# Reshaping a nanobody against a carrier domain-containing protein

The target was a carrier domain-containing protein: MILKEQLISVIYQAIDEVNAVLPPDQQLEKSIHTVLFGESGKLDSLGLVNMIVTTEQKIEENFGIAITLADEKAMSQRNSPFRTVESLAEYIPQLITERQHA

The starting nanobody, numbered sequentially like the target: EVQLVESGGGLVQPGGSLRLSCAASGRISGNYDTGWFRQAPGKGRELVASILWSGDTPYYPDSVEGRFTISRDNAKRMVYLQMNSLRAEDTAVYYCAAVVYVSELQKRVYWGQGTQVTVSS

Modelled complex:
């Protein structure tokens, strides 16, 4: 069982790597309230993709689970679970459970 | 659907150059943002160049700044990555990515299959 605080830590690892390749005005704060996707976010479209794929890699490294976060269903939602660090950390366990029972 | 096909990879000596191409086909009927990612063995994918449809200035991380140049030819639906002064650490599979806006609230990300770049003496 993967805890929310473990996922937040993993997402922060992804932020560290993404910040290394972002322009200074797009660099992300390590906070549960940091906006990743949406109108108030700092990331452009390719920066968002980079954040998503980096998070996928960190999950695999930390938990041994291969997961696709850039699912069309999740990216199409009006209230995207990718909006903040916290919402993403809450969403990942649901996605893992859905993939294991599919 | 949209399909992306990369080409131009290969084996090159340190200090050499390669030009990667990404051809977009299918129902890509408008503006799209695009970029290049690379994945070295045992590592995750990382962004190495991007160019937005609405912006004129490409972006590069420090590791490739001054050596790599992204460009696009919208009439041909082509995106290019010119890689100069290649180093061993540039060895990776290079992927083209496109972000297509389906609506104001919906984006789709497309990836090519990747093209191998190997920089070795």

None of these binders was made or tested, and all structures and binding effects are predictions.

## Around the target's D44, S45 and L46

The first round applied G35S+L52Y to the binder. G35, in CDR1, grazed the target's L46, and L52, in CDR2, rested against its D44. The predicted verdict on binding: much worse. Y52 hydrogen-bonded to D44 and reached L46, but the binder's L47 lost its backbone hydrogen bond to the target's N50. The added bulk may have disturbed the fit, and the starting design stayed.

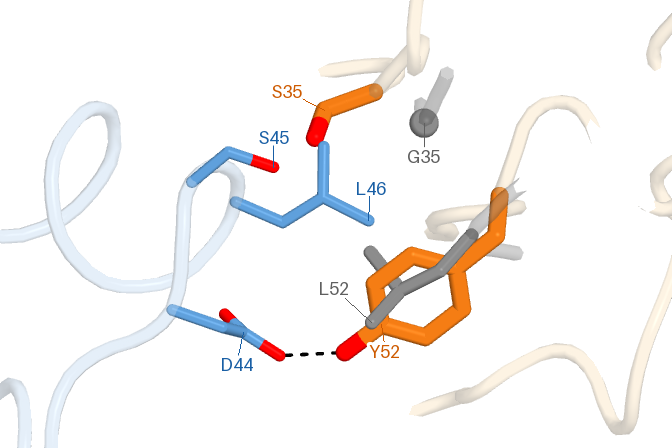
L52Y and G35S beside the target's D44, S45 and L46, with old side chains gray, new ones orange and target residues blue. Each close-up shows one of several predicted models, with close polar atoms joined by dashes; the discussion ignores those that don't recur across predictions.

Next came Y59F+Y101H. Y59, in CDR2, lay against the target's V21, L22 and P23, hydrogen-bonding to the backbone there, while Y101, in CDR3, brushed its S45. The modelled grip tightened, making this the best design so far. F59 kept only V21 and H101 stayed marginal, but the binder's K107 gained backbone hydrogen bonds with the target's S76. The tyrosine's hydrogen bonds were apparently dispensable, though neither replacement could be credited alone.

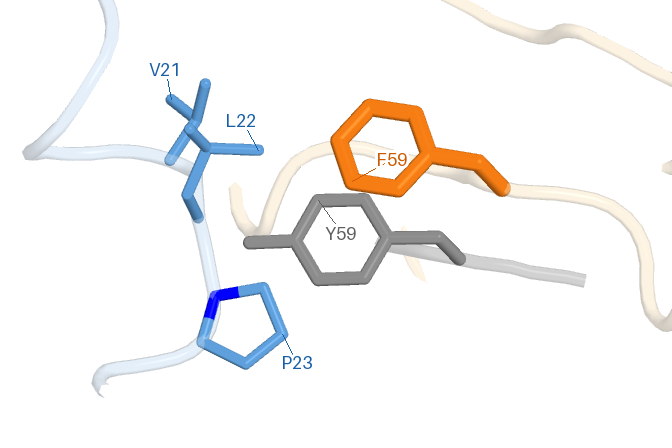
Y59F near the target's V21, L22 and P23.

S50P+E104N changed a CDR2 serine touching the target's L46 and a CDR3 glutamate skimming its F37 and E39. Put simply, the variant was predicted to stick far less tightly. P50 still met L46 and N104 remained peripheral, but the binder's L47 and L52 lost L46 and D44, respectively. Proline may have distorted the strand carrying them.

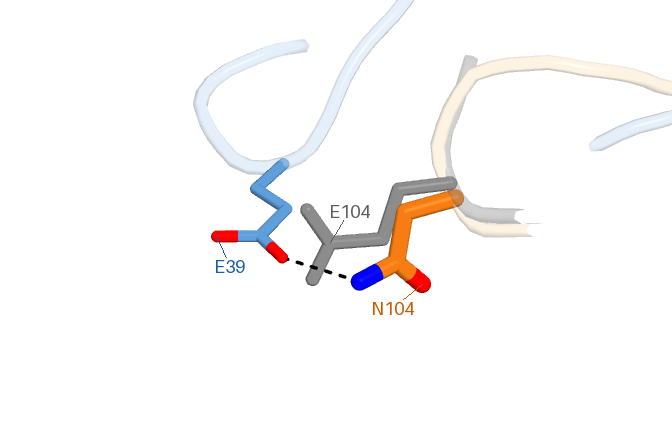
E104N near the target's E39.

S50N+E104D+L105V revisited those positions and added L105, which lightly touched several target residues, including F37, R78 and R83. This variant was expected to bind worse. N50 kept L46, D104 had no lasting contact, and V105 settled against R78. The binder's R45 also left the target's V53, but the contacts did not single out a cause.

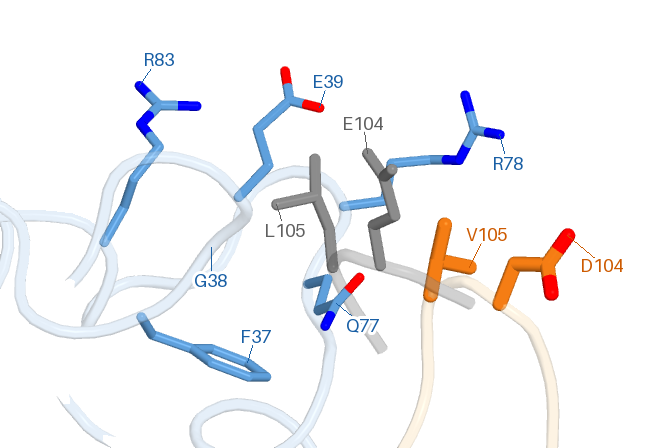
L105V and E104D among the target's F37, E39, R78 and R83.

In D33S+V109R, the CDR1 aspartate had hydrogen-bonded to the target's S45, and the CDR3 valine had leaned on its V49 and M75. The computed consequence for complex formation was a large loss. No reliable binding position emerged. Removing the carboxylate or pushing a charge into a greasy patch could each have been responsible.

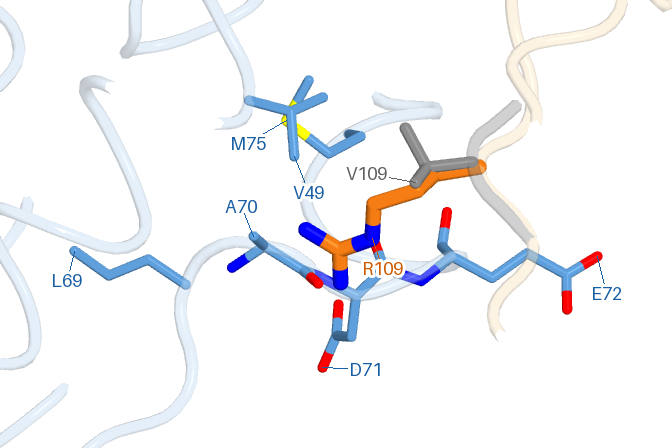
V109R, laid onto the earlier design's pose, near the target's V49, A70 and M75.

G35S+S50A altered two small residues facing the target's L46, the glycine only just reaching it. Predicted binding worsened sharply, and the binder could not be placed with confidence. Both rounds containing G35S had now fared badly, hinting at little room there, although losing the serine hydroxyl might also have mattered.

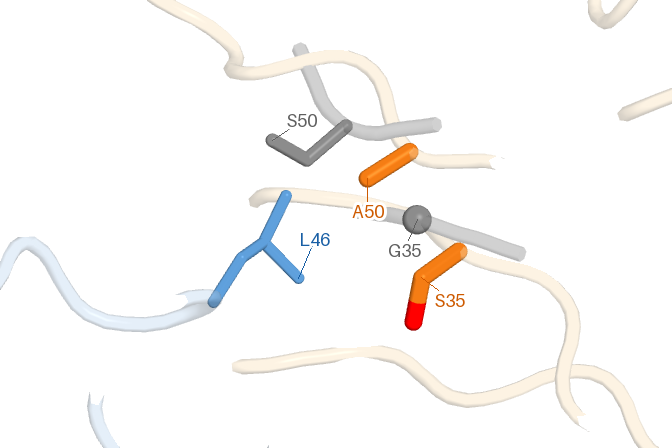
S50A and G35S beside the target's L46.

G35H+S50F put rings at the same two positions beside the target's L46. The expected grip loosened greatly, again without a trustworthy arrangement of the complex. Plausibly, the small original residues left a hollow for the leucine, and the rings filled it.

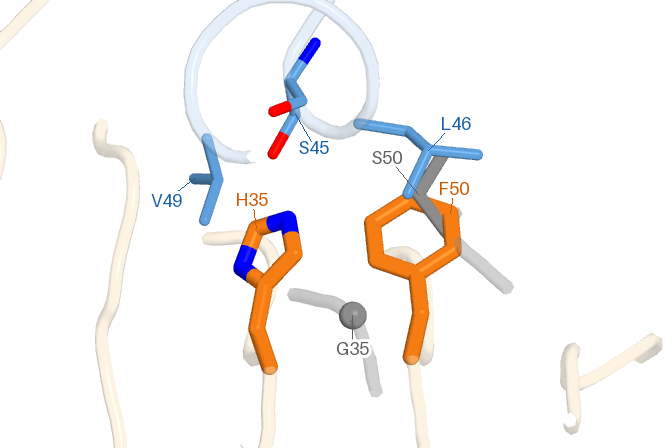
G35H and S50F near the target's S45, L46 and V49.

D33E+S50R lengthened the binder's partners for the target's S45 and L46. The variant was predicted to hold on much more weakly. R50 formed a salt bridge with the target's D44, but E33, while hydrogen-bonding to the S45 and L46 backbone, brought its negative charge near that same aspartate. The binder's L47 lost its hold on L46 and its hydrogen bond to the target's N50, suggesting crowding that a salt bridge could not offset.

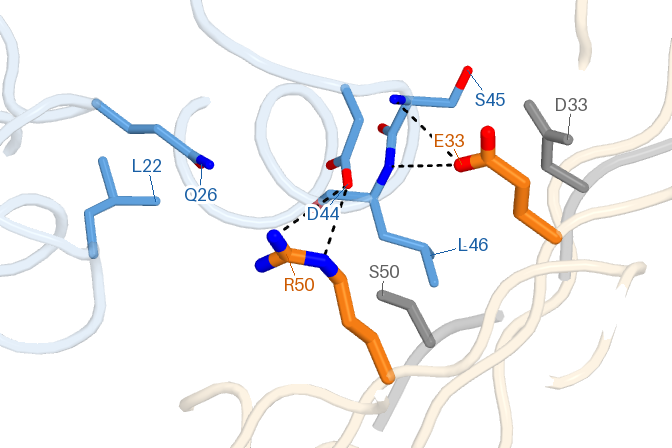
D33E and S50R around the target's D44, S45 and L46.

## CDR3 and the target's M75 to R83

L105D+V109L replaced the leucine loosely touching the target's R78 and R83 and the valine against its V49 and M75. The variant was predicted to bind better and became the best design so far. D105 made a salt bridge with R83, while L109 kept the valine's partners and added the target's A70. Charge pairing and fuller hydrophobic contact could both have helped.

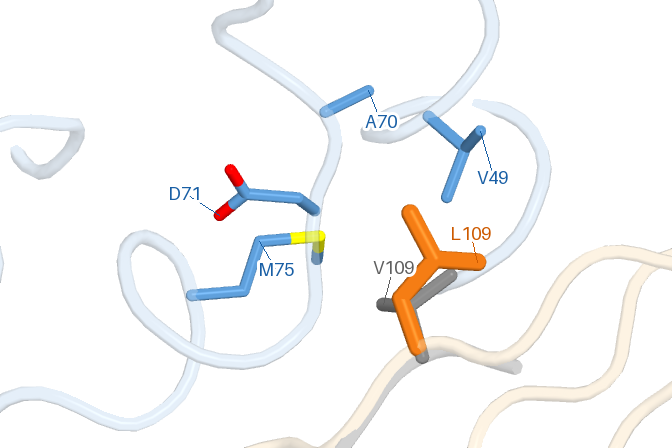
V109L among the target's V49, A70 and M75.

Q106R+K107L+R108S rewrote the adjoining stretch. Q106 hydrogen-bonded to the target's S76 backbone, K107 lay on its F37 and paired backbones with M75 and S76, and R108 grazed its E72 and S76. The computed effect was a gain, and all three were carried forward. R106 kept its hydrogen bond and reached the target's Q77 and R78. L107 preserved the pairing and rested against the target's F37, S45 and M75, while S108 stayed marginal. Leucine probably suited this largely nonpolar spot better than lysine, though it was not tried alone.

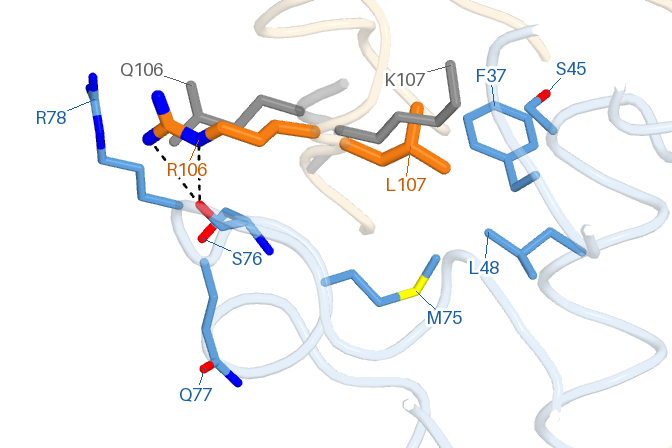
K107L and Q106R near the target's F37, S45, M75, S76 and R78.

D33K+L107W changed the binder's hydrogen-bond partner for the target's S45 and that newly installed leucine between the target's F37 and M75. The modelled verdict: far weaker binding. The binder shifted, K33 touched L46 instead of bonding to S45, and W107 reached the target's D44 and L48 but gave up the backbone pairing. Tryptophan may have been too large, though the charge reversal was also suspect.

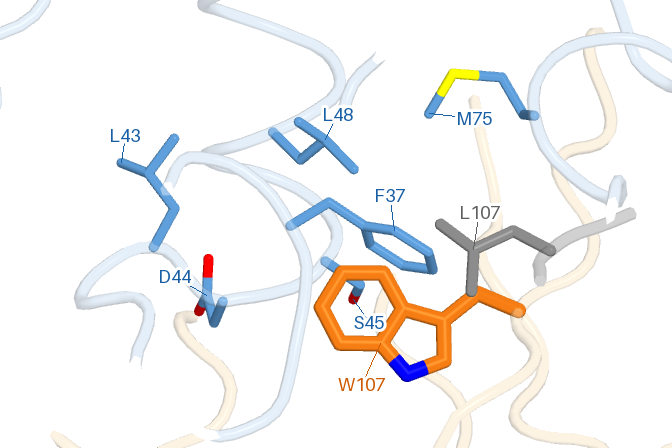
L107W among the target's F37, D44, S45, L48 and M75.

G35P+F59Q+R106L touched all three loops, where G35 skimmed the target's L46, F59 met its V21, and R106 bonded to its S76 backbone. The predicted grip loosened. P35 pressed against L46 and Q59 hydrogen-bonded to the V21 backbone, but L106 could only rest against S76. The binder's F37 also lost L46 and the target's N50, so the cost may have been spread across the interface.

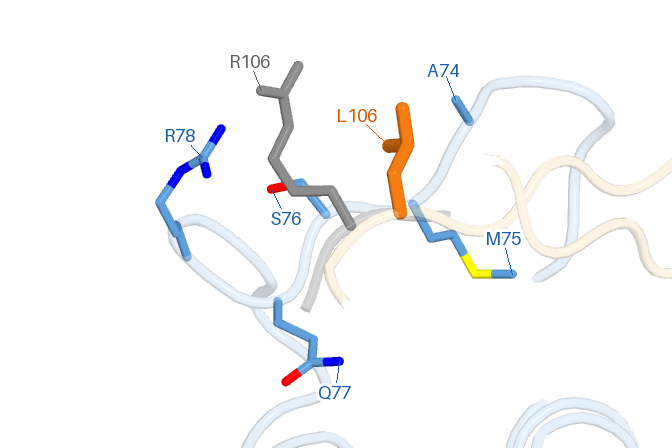
R106L beside the target's S76, Q77 and R78.

S50E+L52K+L107P replaced the residues against the target's L46 and D44 and the leucine paired with its M75 and S76. The variant was expected to stick far less well. K52 formed a salt bridge with D44, but E50 put a like charge beside it. P107 kept only the target's F37, and the binder's R106 lost its hydrogen bond. Proline lacks a backbone NH, which likely helped undo the pairing.

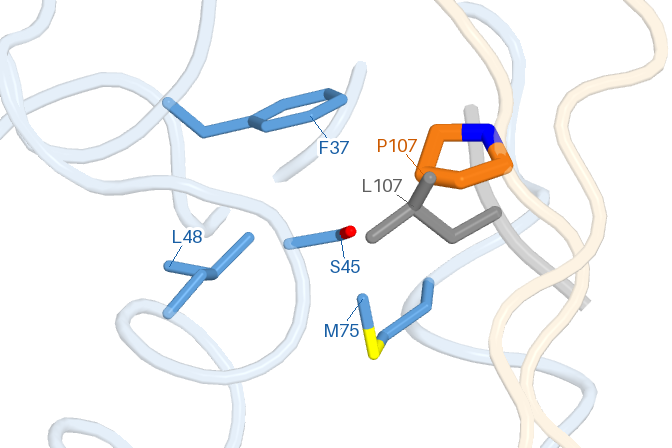
L107P near the target's F37, S45 and M75.

## The L46 site and the patch from A70 to M75

S50D+E104Q changed the serine against the target's L46 and the glutamate brushing its F37 and G38. This one was predicted to bind worse. Q104 remained at the fringe, while D50 kept L46 but sat close to the target's D44. Repulsion was a plausible cause, although neutral and positive replacements for S50 had also been in weaker variants, so size and shape probably mattered too.

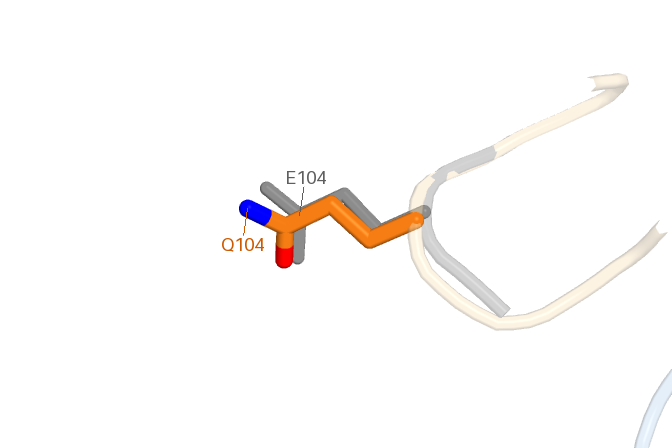
E104Q, with no target residue close enough to be drawn.

In T34V+Y110M, the CDR1 threonine had hardly reached the target's L46, and the CDR3 tyrosine had rested against its E72. The computed consequence was little difference, and the pair was not kept. V34 was equally marginal and M110 had no persistent contact, suggesting that the tyrosine's contact contributed little.

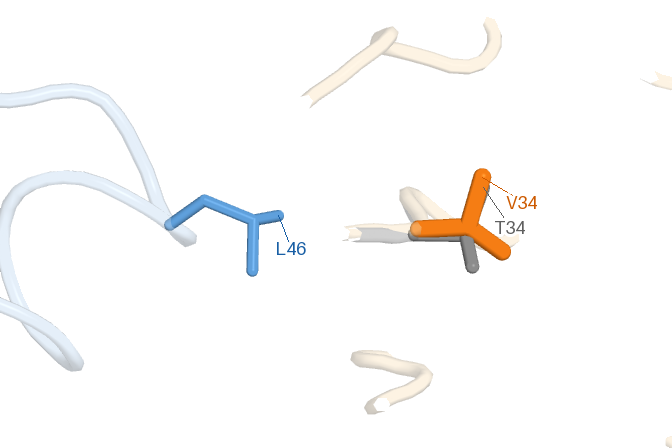
T34V near the target's L46.

D33L+L109Y+Y110H replaced the binder's partners for the target's S45, its V49, A70 and M75 patch, and its E72, respectively. Predicted binding worsened greatly, with no dependable placement on the target. Every variant lacking D33 had fallen steeply, pointing to a need for its short carboxylate, though it was never changed alone.

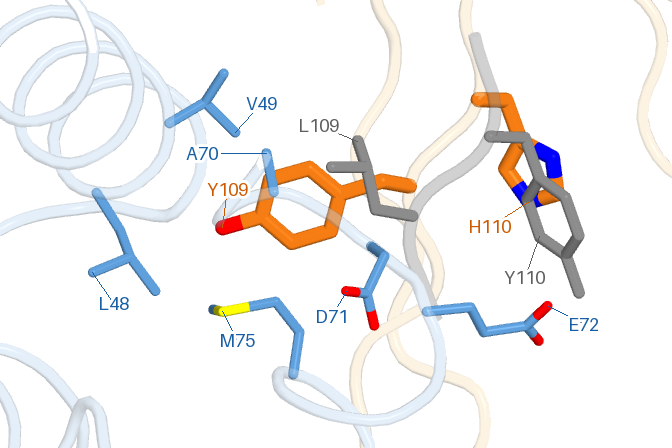
L109Y and Y110H near the target's V49, A70, E72 and M75.

T34L+L109Y+Y110L changed the threonine grazing the target's L46, the leucine on that same patch and the tyrosine against its E72. The modelled grip weakened. L34 stayed marginal and L110 lost steady contact. Y109 hydrogen-bonded to the target's backbone from A70 to E72 but left V49. Since positions 34 and 110 had tolerated change, trading hydrophobic fit for polar bonds at 109 seemed the likelier cost.

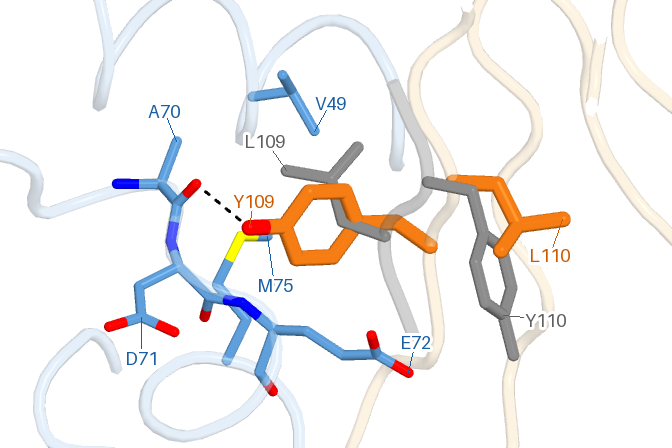
L109Y and Y110L around the target's V49, A70, D71, E72 and M75.

S108Y+L109A altered the serine skimming the target's E72 and S76 and the leucine covering its V49, A70 and M75. The variant was predicted to stick less tightly. Y108 lay against E72 and S76, but A109 scarcely reached the target, and the binder's F59 lost the target's V21. Alanine was probably too short to cover the patch.

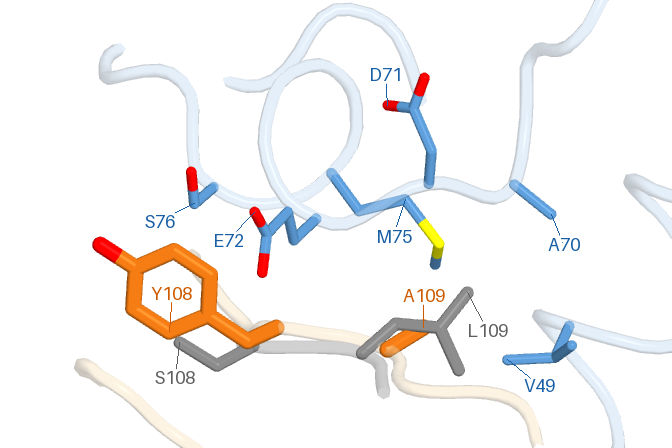
L109A and S108Y near the target's V49, E72, M75 and S76.

## What the target wants from a binder

The best design overall carried Y59F+Y101H+L105D+Q106R+K107L+R108S+V109L and was predicted to bind far better than the start, with a confidently modelled interface.

Its sequence: EVQLVESGGGLVQPGGSLRLSCAASGRISGNYDTGWFRQAPGKGRELVASILWSGDTPFYPDSVEGRFTISRDNAKRMVYLQMNSLRAEDTAVYYCAAVVHVSEDRLSLYWGQGTQVTVSS

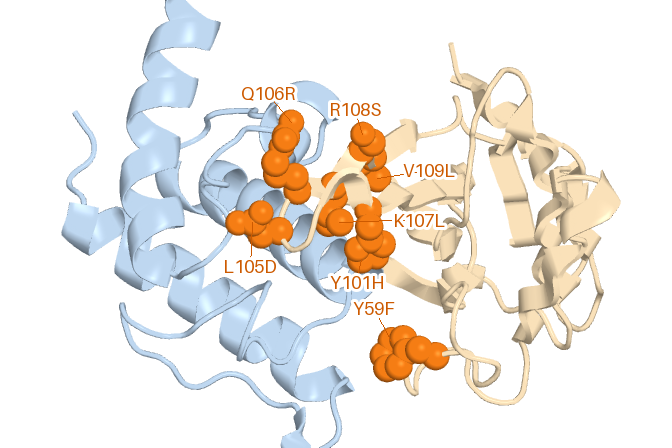
The final complex, with the target pale blue, the binder pale orange and side chains that differ from the start as orange spheres.

The predictions favored a hydrophobic core, with the binder's unchanged framework residues F37 and W111 covering the target's V49 and V53, and its L47 bonding to the target's N50. Nearby, they favored keeping D33 for the target's S45, small G35 and S50 beside its L46, and L52 against its D44. Phenylalanine at binder position 59 sufficed for the target's V21.

In CDR3, they favored medium-sized hydrophobic side chains: L107 between the target's F37 and M75, with its backbone paired to M75 and S76, and L109 across the target's V49, A70 and M75. The edge suited an acid at 105 near the target's R83 and a hydrogen-bond donor at 106 for its S76 backbone. Binder positions 34 and 110 looked more forgiving.

The predictions disfavored bulk beside the target's L46, added negative charge near its D44, proline at binder positions 35, 50 or 107, and oversized, tiny or charged replacements for the two CDR3 leucines. Because replacements always came in groups, each single-position preference remains an inference.